The target is a bacterial HicB family antitoxin from a type II toxin-antitoxin system: MMKYKGYTAQIEIDEEADILFGKVVDIRDTITFQGDTVEELRQAFYDSVDDYLDWCQELETEMAAKS

The starting binder is an antibody Fv: VH: QVQLVQSGAEVKKPGSSVKVSCKASGGTSSKYIISWVRQAPGQGLEWMGWIVTIYGTTNYAQKFQGRVIITADESSNTAYMELNSLKSEDTAVYYCAKNLGRVGPSPNYWIWGPLDIWGQGTMVTVSS VL: DIVLTQTPLSLPVSLGDQASISCRSSQSLLDSFGDSNLHWYLQKPGQSPKLLIYKVSDRYSGVPDRFSGSGSGTDFTLKISRVEAEDLGVYFCSQLDYYLKYTFGAGTKLELK

Structure prediction before any mutation:
């Protein structure tokens, strides 16, 4: 299983769409990623985690500004 | 604060097609996951499909596969739902709704959530 | 195919009553994190649906704290501690499945006795 910054990916082949499909596991939100190759899929996983963490910071900043 | 504004009511004959628009405005992003959901008179909600607007990626409910086409125009922040081969049972209010998730800076990942912002609905009446 | 069964289909109440609405899934909605993509919407008469509760128990922005959600696996509940006139309408549960398709329950109509 792929791992990045303490997160793990669950991966499968989507034969109907002819792509590799993944989900970040052990995380509250539903994060999906995809790629045509293992390397593309790995990068998509890394990007999804990085973007999610950035997004969580944006939400925390907005909530703090409101309070 | 995103708002979704839909095109006006339509009256159609059986066998024809309808195309409903859904314009997003007032938000800080132009990248959305937009679902289309319909509600026949006195009935519940029925999900038809979604689109990731900037990338054009779609997913359709099996019931509508082959009859529904969901598209988006990035330059106008507008999504469209076209339903073909209309029947009287297609008489319904058609809603567009935005996913509370996130469309990231690349096409290879998305964050999914509930439908948080809904358009006002478009009544489509199919009568002979 | 995941089916959401809501009970009751109609719930007559007096203002100030507690109300409890059930949503049962044909399959477990438990994800690997121990959470579920189970959501609740209210459609007031003549209006579009509005998000109330997401991920079982999280209140959406602006939703009063008299609304609460609970449950796990296959059984989920929406509770209203004291029904107000603006709470009348049809409540729908909804879920996002593994293949990223939404489904809705048939709805529960909360109406005055």
């Amino acid at each position: 299983m792929m791992k990045y910054k303490g997160y793990t990916a669950q991966i499968e082949i989507d034969e109907e769409a002819d792509i590799l499909f993944g989900k970040v596991v052990d995380i509250r939100d539903t994060i999906t990623f995809q790629g045509d190759t293992v390397e593309e899929l790995r990068q998509a996983f890394y990007d999804s985690v990085d973007d999610y963490l950035d997004w969580c910071q944006e939400l925390e900043t907005e909530m703090a500004a409101k309070s | 604060q995103v708002q979704l504004v839909q095109s006006g009511a339509e009256v159609k004959k059986p066998g024809s097609s309808v195309k409903v628009s859904c314009k997003a405005s007032g938000g800080t992003s132009s990248k959305y996951i937009i679902s289309w959901v319909r509600q026949a008179p006195g009935q519940g909600l029925e999900w038809m499909g979604w689109i990731v607007t900037i990338y054009g990626t779609t997913n359709y409910a099996q019931k509508f596969q082959g009859r529904v086409i969901i598209t988006a125009d990035e330059s106008s922040n507008t999504a469209y739902m076209e339903l073909n081969s209309l029947k009287s049972e297609d008489t319904a209010v058609y809603y567009c709704a935005k996913n509370l998730g996130r469309v990231g800076p690349s096409p290879n990942y998305w964050i999914w959530g509930p439908l948080d912002i809904w358009g006002q609905g478009t009544m489509v009446t199919v009568s002979s | 195919d995941i089916v959401l069964t809501q009970t009751p289909l109609s719930l007559p109440v007096s203002l100030g009553d507690q109300a409890s609405i059930s949503c049962r899934s044909s399959q477990s909605l438990l994800d690997s994190f121990g959470d579920s993509n189970l959501h609740w919407y209210l459609q007031k008469p003549g209006q579009s649906p509005k998000l109330l509760i997401y991920k079982v128990s999280d209140r959406y922005s602006g939703v009063p704290d008299r609304f609460s959600g609970s449950g796990s696996g296959t059984d989920f509940t929406l509770k209203i501690s004291r029904v107000e006139a603006e709470d009348l309408g049809v409540y729908f549960c909804s879920q996002l499945d593994y293949y990223l398709k939404y489904t809705f329950g048939a709805g529960t109509k909360l109406e005055l006795k």

Binder residues carry H: or L: for the heavy or light chain, numbered sequentially along each; target residues have no prefix. Every complex here is modeled, so structures and binding outcomes alike are predictions rather than measurements.

At the start, CDR-H3 pairs backbone to backbone with a target strand at T30, T32 and Q34, and reaches a helix bearing D51 and W55. The light chain meets the loop around R28 and a strand surface formed by E12, F21 and K23. This design is our first lead.

When it comes to H:N108S + H:W110P + L:D58N, predicted binding gets far worse. In the lead, H:N108 and H:W110 make backbone hydrogen bonds to Q34 and T32, and L:D58 forms a salt bridge with R28. The mutant cannot be placed reliably. Proline lacks a backbone NH and may disrupt the strand pairing, though the lost charge could matter too.

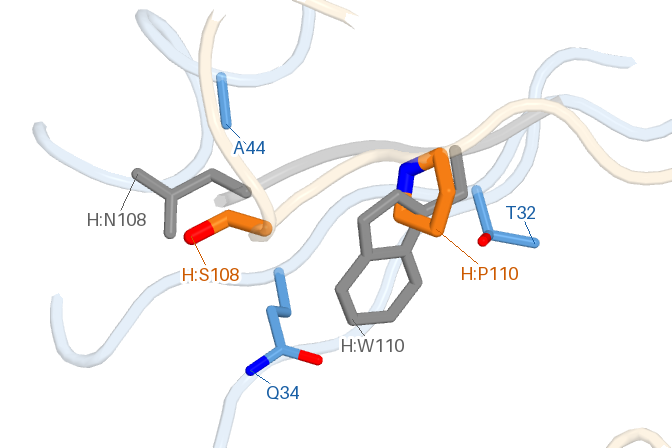
H:W110P + H:N108S near T32, Q34 and A44, with old side chains gray, new ones orange and target residues blue. Only one of the repeated predictions is pictured each time, with dashes for its possible hydrogen bonds; only those that persist from model to model count as bonds in the text.

Mutant H:G101K + H:W110Y shows enhanced predicted binding and becomes the current lead. Where glycine had no steady contact, H:K101 forms a salt bridge with D29 and lies against W55, a natural fit for a long, positive side chain. H:Y110 keeps the backbone bond to T32 but gives up tryptophan's packing on Q34. The lysine plausibly outweighs that loss.

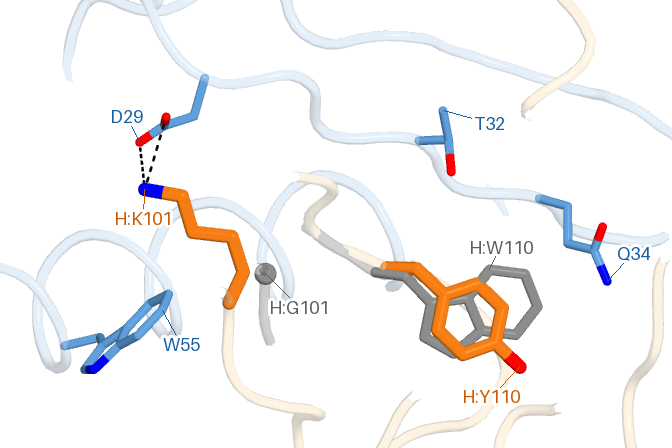
H:W110Y + H:G101K with D29, T32, Q34 and W55.

The binder bearing H:K101G + H:W112F is predicted to engage the target far less tightly than the current lead. Removing the lysine removes the D29 bridge. H:F112 still pairs with and rests on T30, but has no ring NH to hydrogen-bond to T32. Either polar loss could contribute.

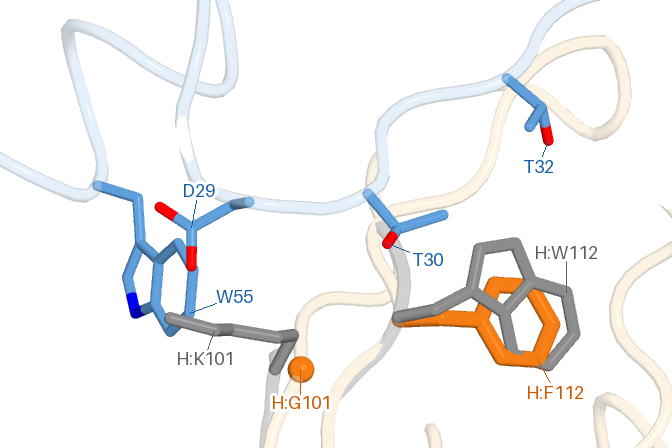
H:W112F + H:K101G with D29, T30, T32 and W55.

With H:N108E + L:K55Y + L:Y98E, modeled binding gets much worse. In the lead, H:N108 pairs with Q34, L:K55 bonds to R28's backbone, and L:Y98 bonds to E12 while touching K23. No dependable pose emerges, but adding two acids and removing a base may repel this acidic target.

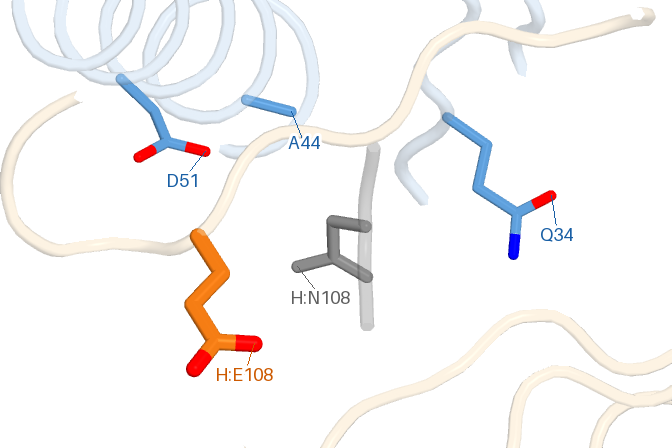
H:N108E overlaid on the lead's pose, with Q34, A44 and D51.

Mutant H:R102N + H:P107M + H:Y109I has sharply diminished predicted binding. H:P107 only grazes Q34 in the lead, but the other two grip the helix. H:R102 bridges D51 and E58 and leans on W55, while H:Y109 nestles among F33, D47, S48 and D51, hydrogen-bonding to the last. The mutant's placement is uncertain; its shorter side chains at those two positions probably cannot do the same work.

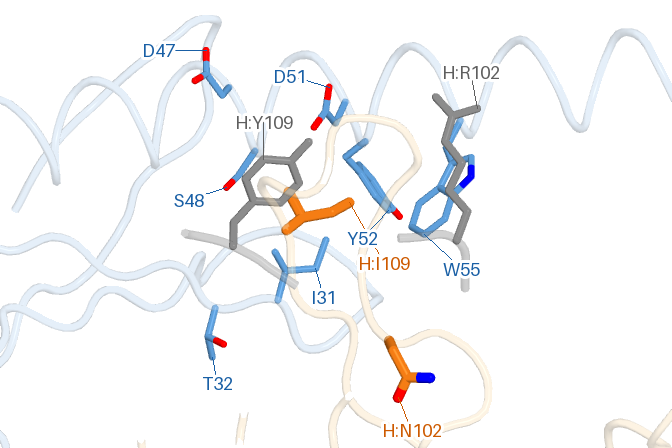
H:Y109I + H:R102N with target residues including D47, S48, D51 and W55.

The binder carrying H:R102W + L:D31E + L:S32D is expected to hold the target far less tightly than the current lead. Tryptophan cannot replace arginine's bridges to D51 and E58, and neither new CDR-L1 acid finds a steady partner. Nearby, L:F33 loses its packing on R28 and L:D35 its salt bridge.

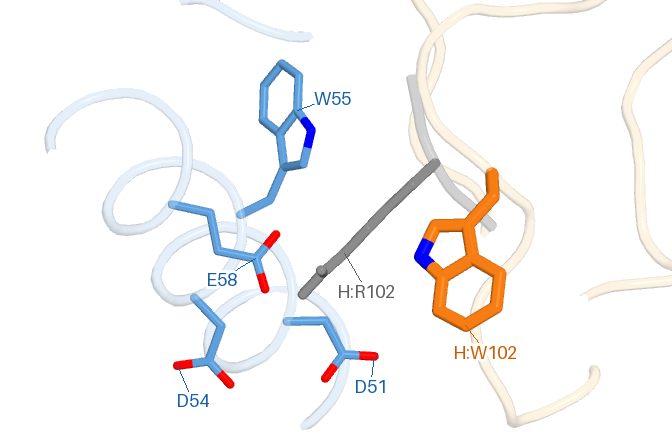
H:R102W with D51, D54, W55 and E58.

Now, for H:Y109N + L:Y98F, computed binding gets far worse. Asparagine removes the ring that sits between F33 and the helix, and phenylalanine removes the hydroxyl available to bond with E12. Without a trustworthy pose, or either swap tested alone, we cannot divide the cost between them.

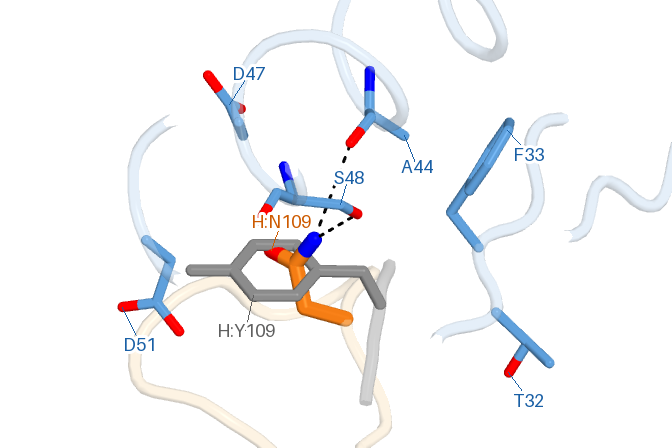
H:Y109N with T32, F33, A44, D47, S48 and D51.

Mutant H:N108V + L:F33I + L:S61I shows greatly diminished predicted binding. H:V108 keeps the Q34 backbone bond and adds contact with A44, while L:I61, like the serine before it, has no steady partner. L:I33 still touches D26 and I27 but no longer R28. Losing an aromatic ring beside that arginine may hurt, though such modest changes hardly explain so large a drop.

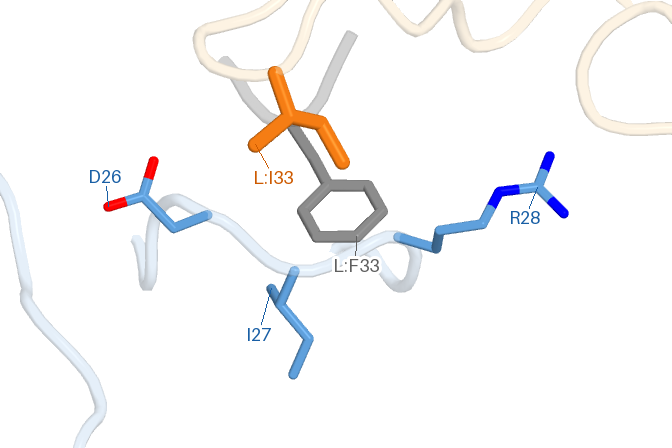
L:F33I with D26, I27 and R28.

The binder bearing H:L100K + H:W112Y + L:D35S is predicted to engage much less tightly than the current lead. H:K100, next to the existing H:K101, only brushes W55 as leucine did and gains no salt bridge. H:Y112 holds T30 but drops the hydrogen bond to T32. Meanwhile R28 loses both its bridge to L:D35 and its contact with L:F33, with no evident compensation.

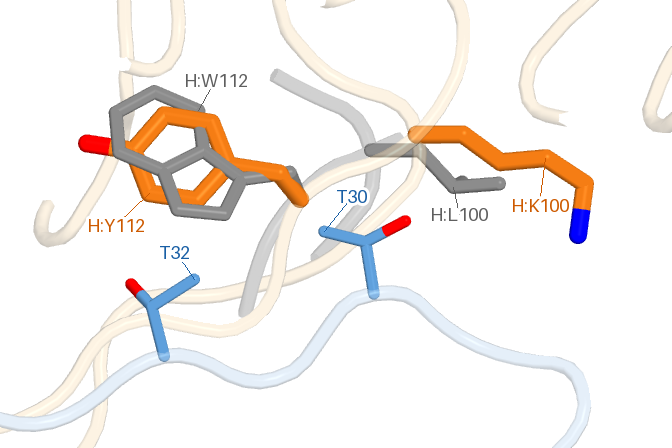
H:W112Y + H:L100K with T30 and T32.

When it comes to H:L100R + H:K101G + H:W112Y, predicted binding gets better, making this the current lead. H:R100 takes over the D29 bridge and W55 packing from H:K101, and H:Y112 rests on T30 and T32. Elsewhere, H:R102 and H:I111 gain packing on D51, L:D31 bridges K23, and L:F33 leaves the R28 loop.

Both H:K101G and H:W112Y have appeared in losing mutants, so context matters. Arginine's broad charged tip may serve D29 well enough to make the neighboring lysine dispensable.

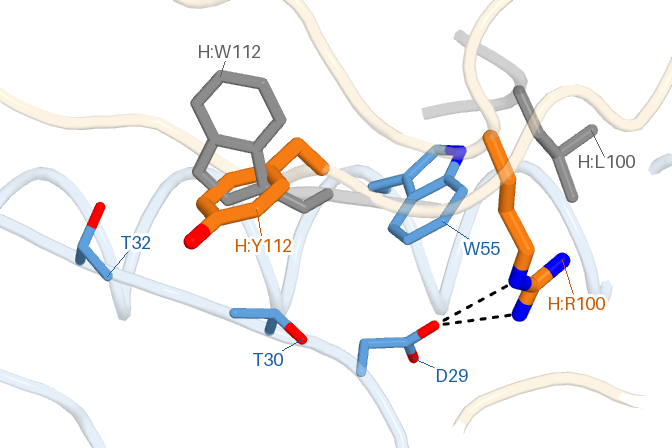
H:W112Y + H:L100R with D29, T30, T32 and W55.

Mutant H:Y110Q + L:K55H + L:R59D has strongly diminished modeled binding. H:Q110 retains the T32 backbone bond, and L:H55 actually gains contact, touching R28 and hydrogen-bonding to D29. However, L:D59 loses a backbone bond to R28, H:Y112 slips off T32, and L:S32 and L:F33 let go of E12. The shift toward negative charge may also be unwelcome.

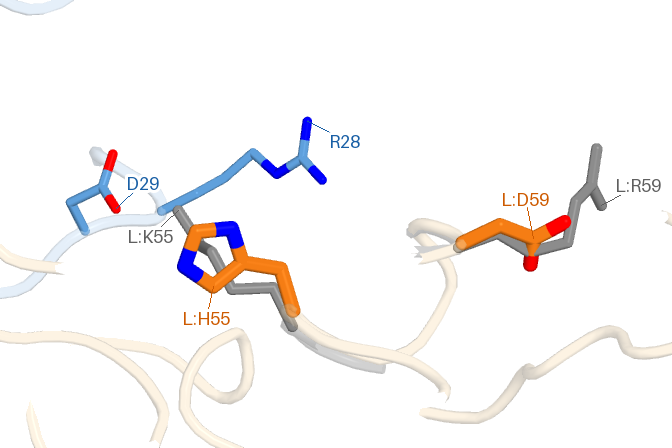
L:K55H + L:R59D with R28 and D29, the old binder overlaid on the new pose.

The binder with H:N108H + H:Y110T + L:Y98I is predicted to engage about as tightly as the current lead, which stays in place. The backbone bonds to Q34 and T32 survive, L:I98 touches F21 as tyrosine did, and L:K55 gains contacts along I27 to D29. Main-chain pairing can accommodate different side chains, which may explain the tolerance.

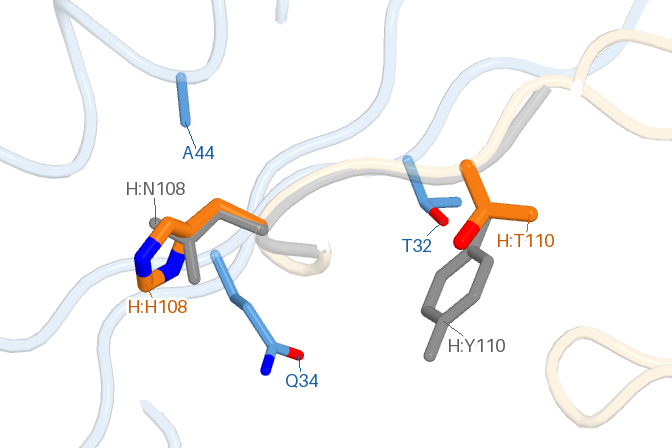
H:N108H + H:Y110T with T32, Q34 and A44.

With H:Y110I + H:Y112F + L:D58N, predicted binding gets far worse. In the lead, the two tyrosines pair with the target strand, and L:D58 only skims R28. The swaps remove two hydroxyls, a ring and a charge, but the mutant has no reliable placement, so the cause stays unclear.

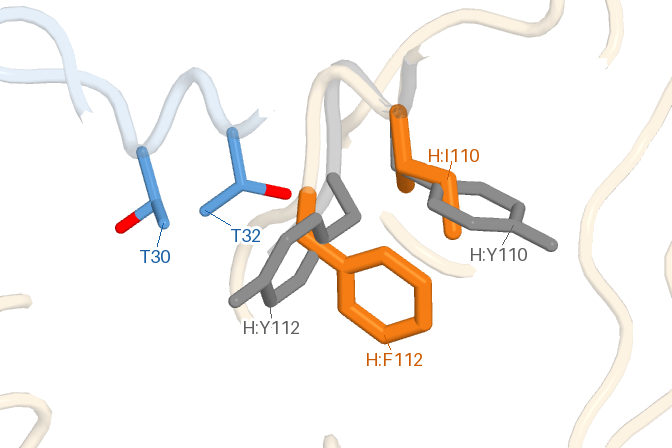
H:Y112F + H:Y110I with T30 and T32.

Mutant H:K31R + H:Y110R + H:Y112W shows enhanced predicted binding and becomes the current lead. In CDR-H1, H:R31 forms a salt bridge with D51 where lysine had no steady contact. H:W112 restores the side-chain hydrogen bond to T32. H:R110 keeps the backbone bond without adding a bridge, though its charge may suit the acidic target. Any of the three could contribute.

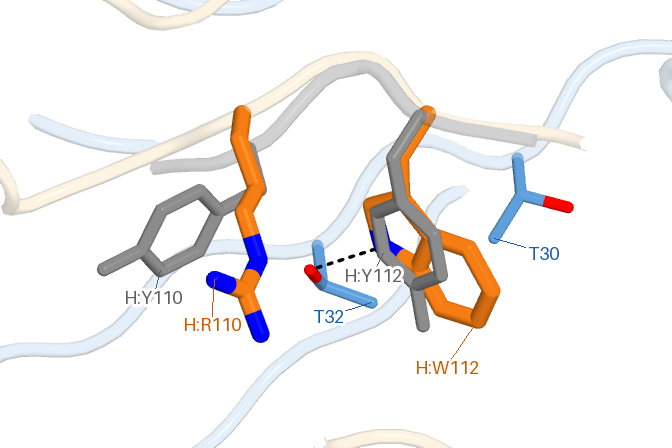
H:Y112W + H:Y110R with T30 and T32.

The binder bearing H:N108G + H:W112R + L:D35Y is expected to engage far less tightly than the current lead. The replaced residues respectively contact Q34 and A44, cover T30 and T32, and bridge K23. No convincing pose results. Glycine may loosen the paired loop, while the other swaps remove a broad aromatic surface and K23's charged partner at that position.

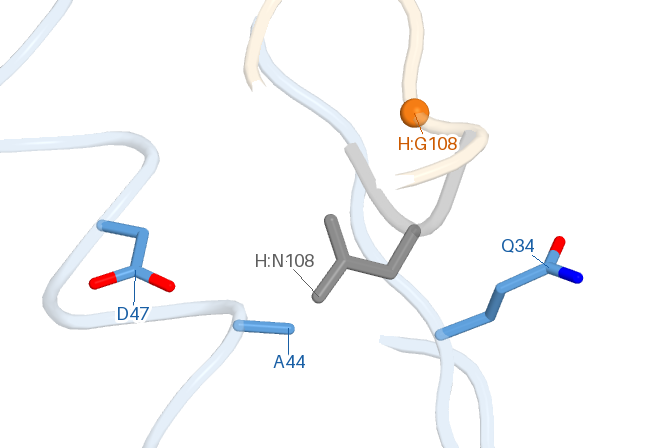
H:N108G overlaid on the lead's pose, with Q34, A44 and D47.

The best design overall differs from the start by H:K31R + H:L100R + H:W110R and is predicted to bind far better: VH: QVQLVQSGAEVKKPGSSVKVSCKASGGTSSRYIISWVRQAPGQGLEWMGWIVTIYGTTNYAQKFQGRVIITADESSNTAYMELNSLKSEDTAVYYCAKNRGRVGPSPNYRIWGPLDIWGQGTMVTVSS VL: DIVLTQTPLSLPVSLGDQASISCRSSQSLLDSFGDSNLHWYLQKPGQSPKLLIYKVSDRYSGVPDRFSGSGSGTDFTLKISRVEAEDLGVYFCSQLDYYLKYTFGAGTKLELK

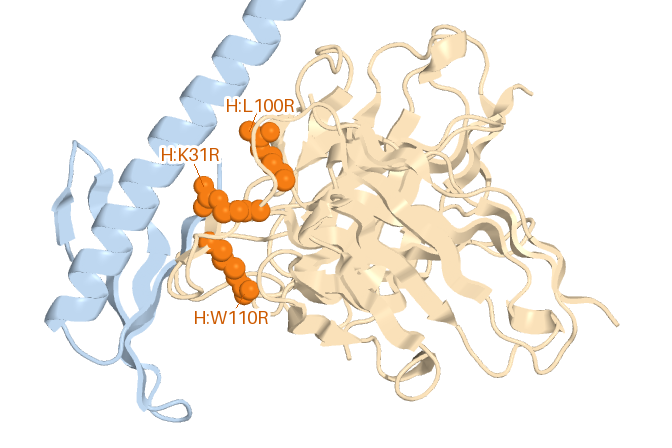
The whole final complex, target pale blue and binder pale orange, with side chains that differ from the start as orange spheres.

The predictions favor a CDR-H3 that pairs with the target strand through H:108, H:110 and H:112, supported by long, positive side chains facing the target's acids. H:R100 meets D29, H:R102 meets D51 and E58, and both lie against W55, while H:R31 also reaches D51. Every improved lead has a partner for D29, either H:K101 or H:R100.

For packing, they favor tyrosine at H:109 between F33 and the helix, and tryptophan at H:112, or tyrosine in a suitable context. The hydrophobic H:I111, never swapped, sits against I31, Y52 and W55. H:110 accepts several side chains, and H:108 can accommodate histidine. On the unchanged light chain, L:D31 and L:D35 bridge K23, L:D58 bridges R28, and L:F33 and L:Y98 cover F21.

The predictions argue against proline or glycine in the paired stretch, added acids, replacing H:R102 or H:Y109, phenylalanine or arginine at H:112, and removing L:D35 or L:D58. Each of these came with other swaps, so treat them as cautions drawn from combinations.